The binder covers a face of ubiquitin-like small modifier protein 1 from Symbiobacterium where strands and neighbouring loops expose methionine, valine, phenylalanine and tyrosine, bordered by arginines and aspartates. All complexes here are modelled, and the binding outcomes are predictions drawn from them, not measurements.

Target: MRIRLYGLLRDAAERQTALEMDVCEGETVGSLIDRLVAKYPRMRPLLFERPGVLYRHVMIVRNGRDVRDGEGLATPVLPDDEMAIFPPSAGG

Starting binder: QLFRDAEDVLDMFKLVKPNFEFFERYPGLQRVAVRQLKNSKDPRAKKLLKKVEAARKKAKAKAAAQ

The two are predicted to dock like this:
């Protein structure tokens, strides 16, 4: 599964612009993000307002669709999916 | 610096087709994306900027008609 990173997420991921991650059975957007943050802990304050709660202006796109238009963090993911993650943009 | 340059914006719109409702949900993203497109001399960025601005104008007209 390919994950594209934007903004300060690149800095938190050692300047990588994209990542490949294995997809676990039954994985969701939320569980994938948790595994990503476990690997790159500096991503956490960029994405989560509090445990399990994304900042309102964090955008996660799966296969061209904003996950908020579906099941949010509960949206299932598959090995061939493409994802992009956009942290909040304005100084905050 | 959500986007390094206009190429980042162009790549984002390969993943997500421009949609004014999309930008309304993320006004900060819209603002910095437009800034990068305006600052670029790339013809692709100028073309995309026109599409984004046209979509925003159309959405405002639709909202005003309701």
């Amino acid at each position: 599964m390919r994950i594209r990173l934007y903004g300060l997420l690149r800095d938190a991921a050692e300047r990588q612009t994209a990542l490949e991650m294995d997809v676990c059975e039954g994985e969701t957007v939320g569980s994938l993000i948790d595994r990503l943050v476990a690997k790159y802990p500096r991503m956490r304050p960029l994405l989560f307002e509090r445990p399990g709660v994304l900042y309102r202006h964090v955008m996660i796109v799966r296969n061209g669709r904003d996950v908020r238009d579906g099941e949010g963090l509960a949206t299932p993911v598959l090995p061939d999916d493409e994802m992009a993650i956009f942290p909040p943009s304005a100084g905050g | 610096q959500l986007f390094r340059d206009a190429e980042d914006v162009l790549d984002m719109f390969k993943l997500v087709k421009p949609n004014f409702e999309f930008f309304e949900r993320y006004p900060g993203l819209q603002r910095v994306a437009v800034r990068q497109l305006k600052n670029s001399k790339d013809p692709r960025a100028k073309k995309l900027l026109k599409k984004v601005e046209a979509a925003r104008k159309k959405a405002k007209a639709k909202a005003a008609a309701q």

Residues belong to the binder unless marked as the target's. At the start, L2, F3, M12 and L29 gather around target F86, while F22, Y26 and L29 rest on target M59. D8 forms a salt bridge with target R10, and R25 with target D66 and D69. Each design is made from, and compared with, the best so far, called the incumbent.

Design 1 combines M12->F, L15->V and F22->I, and makes for a far worse predicted binder. The original residues touch target F86, R4 and M59, respectively. The variant cannot be placed reliably on the target, so no new contacts can be read and no single mutation can be blamed.

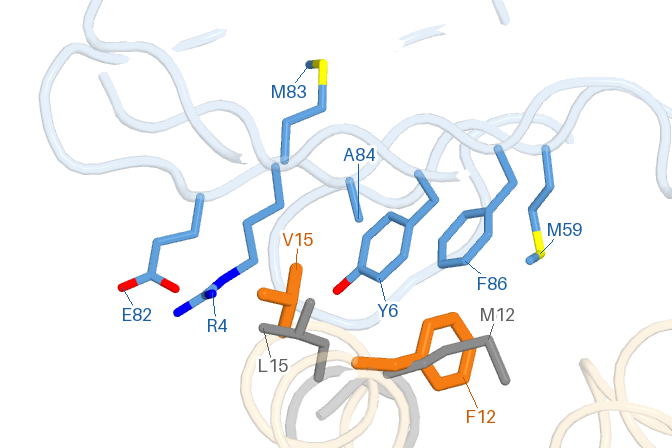
L15->V and M12->F near target R4, Y6, M59 and F86, with old side chains gray, new ones orange and target residues blue. In every panel, a dashed line is a polar contact in that particular model; a bond that most other predictions lack is treated as absent in the text.

In design 2, the predicted effect of F3->V on binding is a reduction. F3 lies against target Y6 and F86, whereas valine reaches only F86, and L2 also loses target Y6. New contacts form with target M59 and H57 but apparently do not replace the ring's coverage.

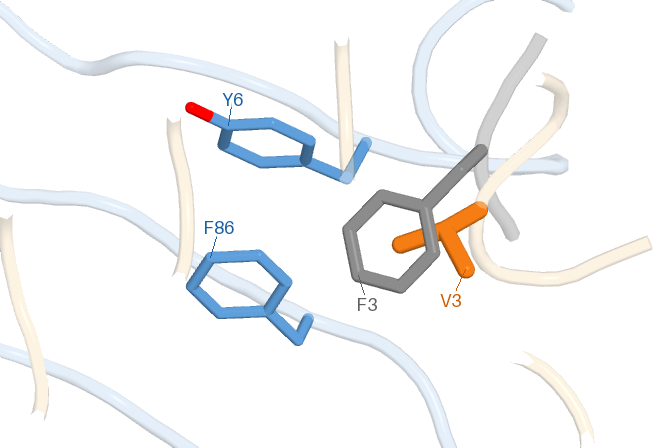
F3->V beside target Y6 and F86.

Design 3 is P27->N, and predicted binding moves downward. P27, in helix 2, only grazes target H57, and asparagine holds no contact. The binder shifts, gaining polar contacts elsewhere while L2 loses target Y6, P87 and its backbone hydrogen bond to target G7. Proline's rigidity may help position the binder.

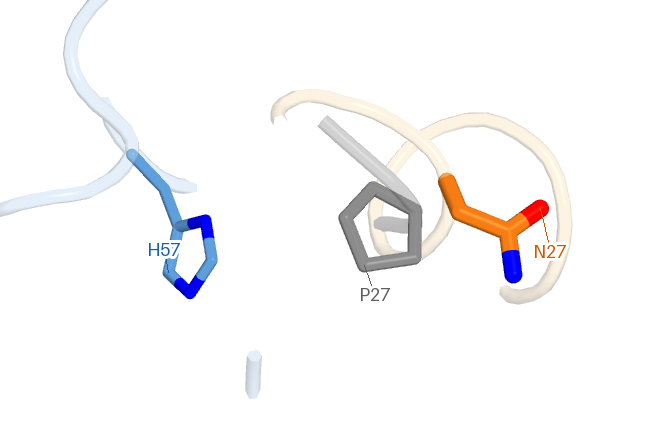
P27->N beside target H57.

Design 4 combines M12->F, F22->I and L29->N, and makes for a better predicted binder. Where M12 touches only target F86, F12 spans target Y6, V61, A84 and F86, a largely hydrophobic patch that suits a broad ring. Position 22 moves from target M59 to V61, and F23 picks up target M59. N29 only brushes target M59 and F86, which leucine packs against.

No mutation is isolated here. The contrast with design 1 could reflect keeping L15, introducing N29, or both. All three mutations carry forward in the new incumbent.

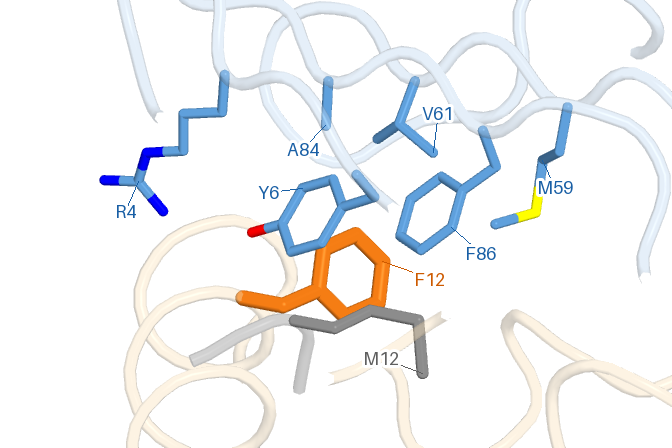
M12->F among target Y6, V61, A84 and F86.

In design 5, the predicted effect of V16->E is a large reduction in binding. V16 sits against target G64, and with glutamate no dependable complex emerges. A likely difficulty is fitting a longer, charged side chain into a close nonpolar contact.

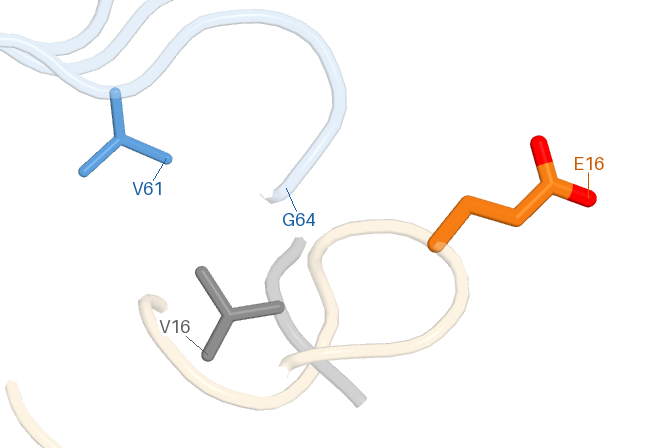
V16->E, laid onto the incumbent's pose, near target V61 and G64.

Design 6 brings L2->M, D8->P and V32->L, and predicted binding falls steeply. In the incumbent, L2 hydrogen-bonds to target G7 and touches target F86 and P87, D8 pairs with target R10, and V32 has no lasting contact. The variant's placement is uncertain. Proline removes the charge and could distort helix 1, but its share of the loss is unknown.

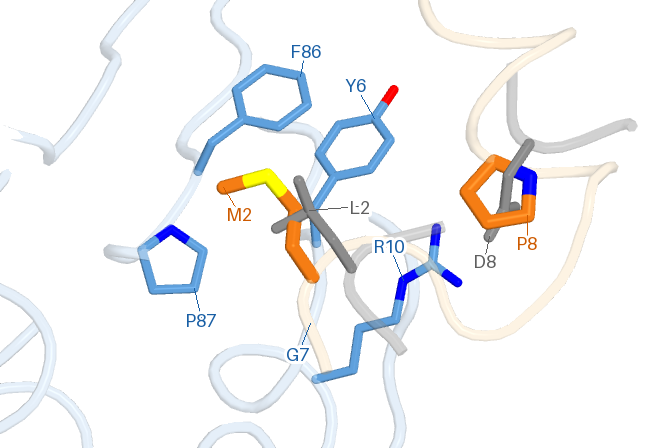
L2->M and D8->P near target G7, R10, F86 and P87.

Design 7, F23->V, makes for a far worse predicted binder. F23 covers target M59 and F86, and valine holds neither. F12 also leaves target Y6 and V61 and picks up target M59, suggesting that the ring at 23 both packs directly and keeps F12 in place.

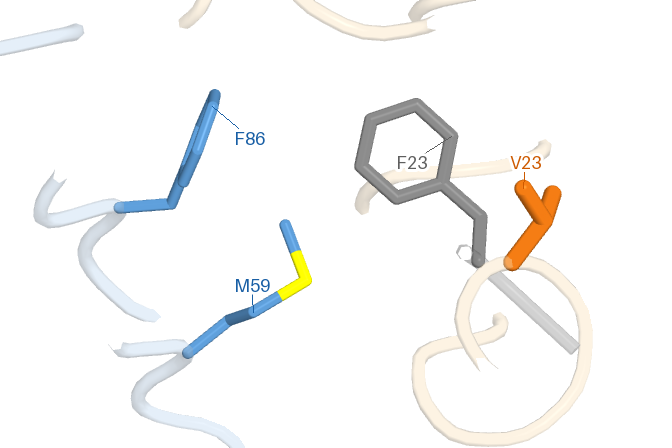
F23->V beside target M59 and F86.

In design 8, the predicted effect of G28->H on binding is an improvement. Glycine scarcely reaches target S89, while histidine supplies a side chain that rests against it. Elsewhere, N19 gains a hydrogen bond to the backbone of target G64, and D11 exchanges a backbone hydrogen bond with target R4 for a salt bridge. Both the added packing and these adjustments may contribute. This becomes the incumbent.

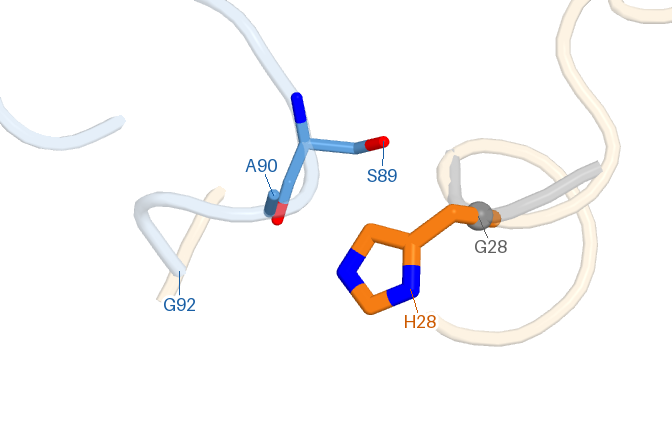
G28->H near target S89, A90 and G92.

Design 9 brings D8->E, R25->M and N29->A, and predicted binding drops sharply. E8 keeps the salt bridge to target R10 and adds target Y6, while A29 gives up only faint contacts. M25 loses the salt bridges to target D66 and D69, and Y26 loses its hydrogen bond to target R68. Removing the positive charge opposite these aspartates is a plausible cause, though it is not tested alone.

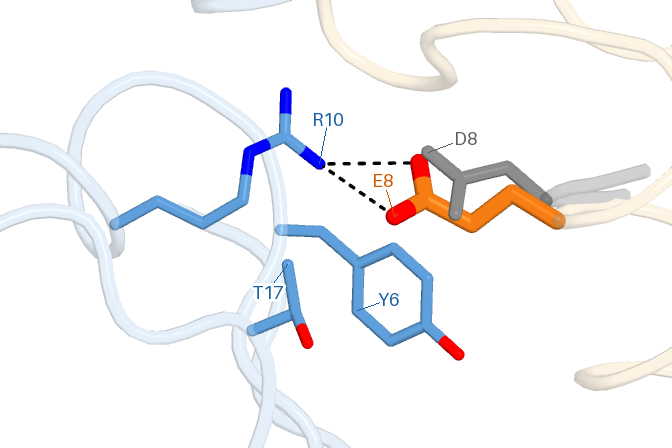
D8->E near target Y6, R10 and T17.

Design 10, E53->R, makes for an essentially unchanged binder in the prediction. Neither side chain at this helix 3 position steadily touches the target, which probably explains why reversing the charge matters so little. The incumbent keeps E53.

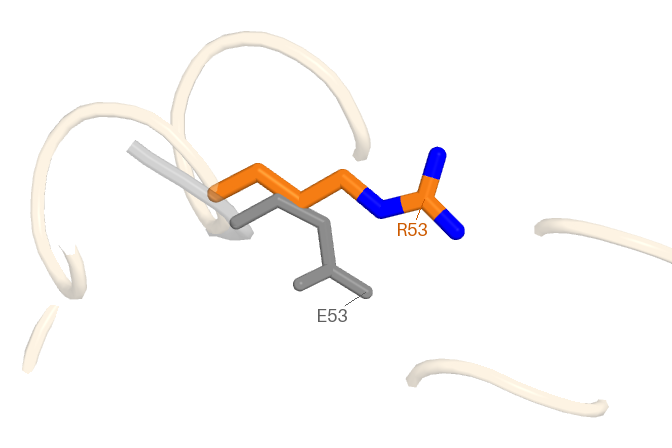
E53->R, with no target residue close enough to draw.

In design 11, the predicted effect of F23->Y is a large reduction in binding. Tyrosine adds only a hydroxyl, yet the contacts with target M59 and F86 disappear. Together with the valine result, this suggests that the site needs a ring's reach but cannot accommodate a polar tip.

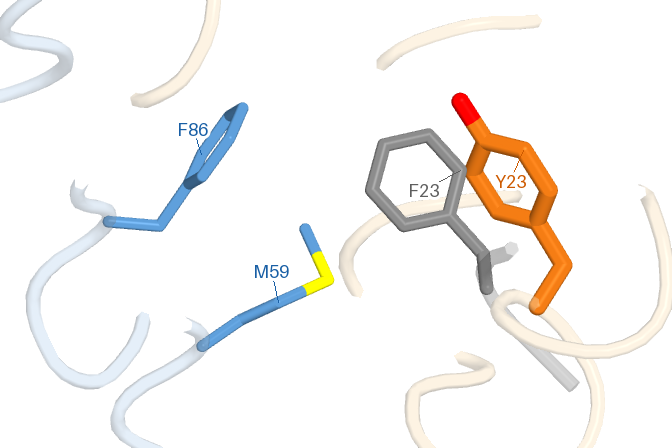
F23->Y beside target M59 and F86.

Design 12 combines L2->F, F12->K and I22->F, and predicted binding heads far downward. It alters the contacts of L2 around target P87, of F12 on the hydrophobic patch, and of I22 with target V61 and D66, and yields no trustworthy bound arrangement. Burying lysine on that patch should be costly, although the other mutations may also hurt.

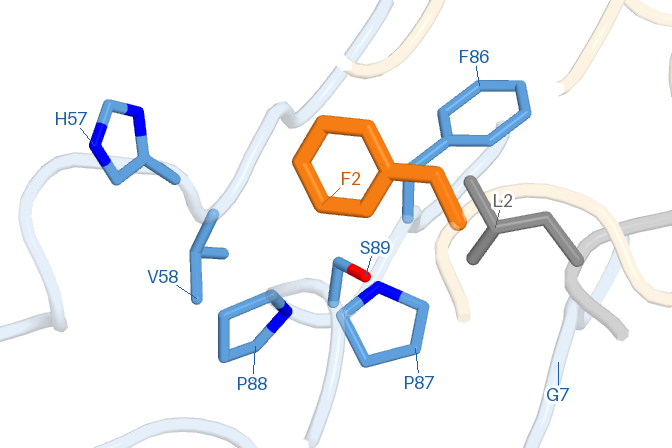
L2->F near target G7, F86, P87 and S89.

Design 13, I22->Y, makes for a far worse predicted binder. Isoleucine fits against target V61 and D66, whereas the tyrosine variant has no convincing placement. The starting binder accommodates phenylalanine here, so a ring may be too bulky specifically in the rearranged interface containing F12.

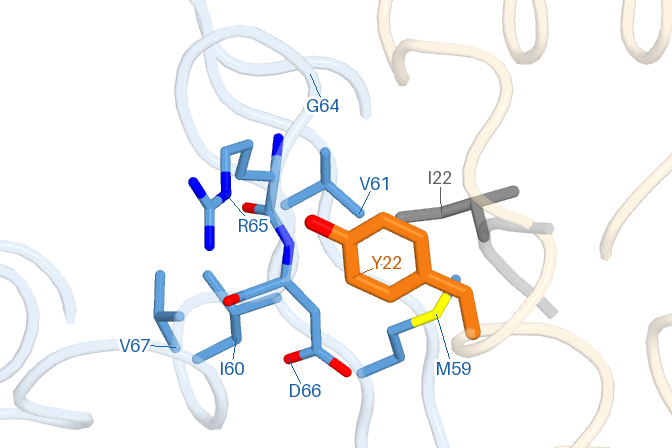
I22->Y, laid onto the incumbent's pose, near target M59, V61 and D66.

In design 14, the predicted effect of Q1->H on binding is about neutral. Both residues merely skim target G7, so the terminal side chain seems to contribute little. Q1 stays.

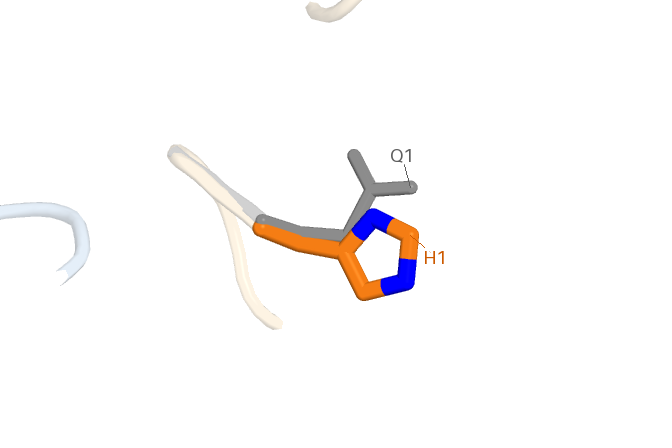
Q1->H, with no target residue close enough to draw.

Design 15 is N29->W, and predicted binding declines steeply. Tryptophan replaces glancing contacts with packing against target M59, F86 and P87. However, L2 loses target P87, I22 loses target D66, and N19 loses its hydrogen bond to target G64. The large ring appears to gain its contacts by displacing others across the interface.

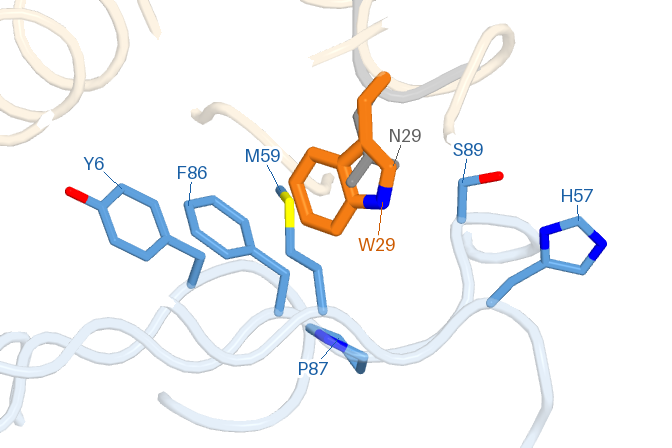
N29->W among target M59, F86, P87 and S89.

Design 16, L2->F alone, makes for a worse predicted binder. Phenylalanine keeps the backbone hydrogen bond to target G7 and the contacts with target F86, P87 and S89, and even adds target P88. The contacts do not explain the loss.

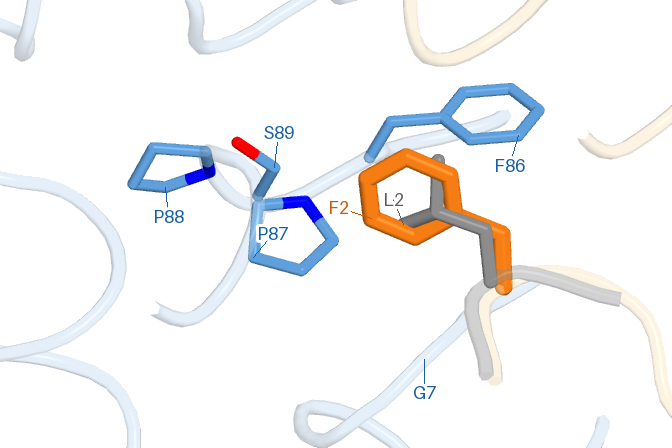
L2->F beside target G7, F86, P87, P88 and S89.

In design 17, the predicted effect of I22->V is a reduction in binding. Valine, one carbon smaller, keeps target V61 but no longer reaches target D66. With tyrosine also unfavorable, isoleucine seems close to the size this position needs in the incumbent.

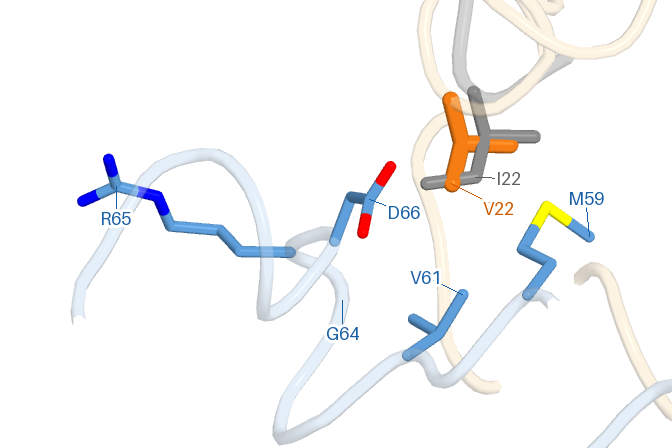
I22->V near target M59, V61 and D66.

Design 18 brings L15->K, Y26->A and N29->W, and predicted binding falls a long way. L15 lies against target N63, G64 and E82, whereas K15 sits by the like charge of target R4. A26 gives up tyrosine's packing on target H57 and M59 and its hydrogen bonds to target D66 and R68. W29 meets target F86 and P87, and L2 again loses the latter. V16 gains contacts without rescuing the design. Since N29->W is very unfavorable alone, the cost of the other two mutations is unresolved.

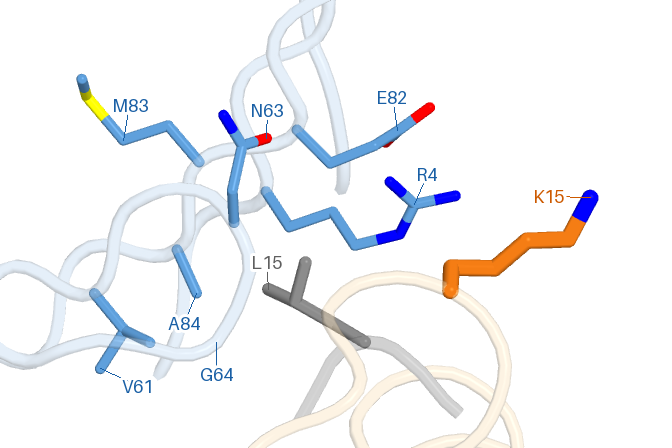
L15->K near target R4, N63, G64 and E82.

The best overall is design 8, which carries M12->F, F22->I, G28->H and L29->N. It is predicted to bind far better than the start, and its interface is modelled with confidence.

Final binder: QLFRDAEDVLDFFKLVKPNFEIFERYPHNQRVAVRQLKNSKDPRAKKLLKKVEAARKKAKAKAAAQ

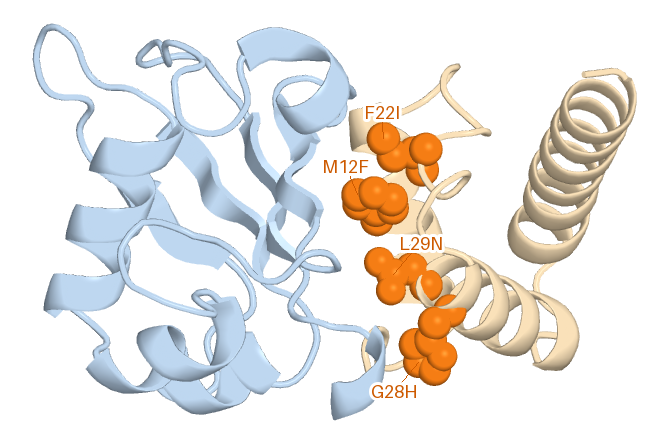
The whole final complex, with the target pale blue, the binder pale orange and side chains that differ from the start shown as orange spheres.

The predictions favor a binder that covers target Y6, M59, V61, A84 and F86 with closely sized nonpolar side chains. Single mutations support leucine at 2, phenylalanine at 3 and 23, valine at 16 and isoleucine at 22. Phenylalanine at 12 spans the patch, though its evidence comes only from combined mutations. In helix 2, the predictions prefer proline at 27, histidine at 28 against target S89, and a modest side chain such as asparagine at 29.

Around the rim, the favored design matches charges: D8 with target R10, D11 with target R4, and R25 with target D66 and D69. L15 adds packing, N19 a hydrogen bond and Y26 both, although none of these rim residues is tested alone. The changes to avoid are shrinking 3, 22 or 23, adding a negative charge at 16 or a hydroxyl at 23, and placing bulky rings at 2, 22 or 29. Touching more of this target does not by itself improve predicted binding.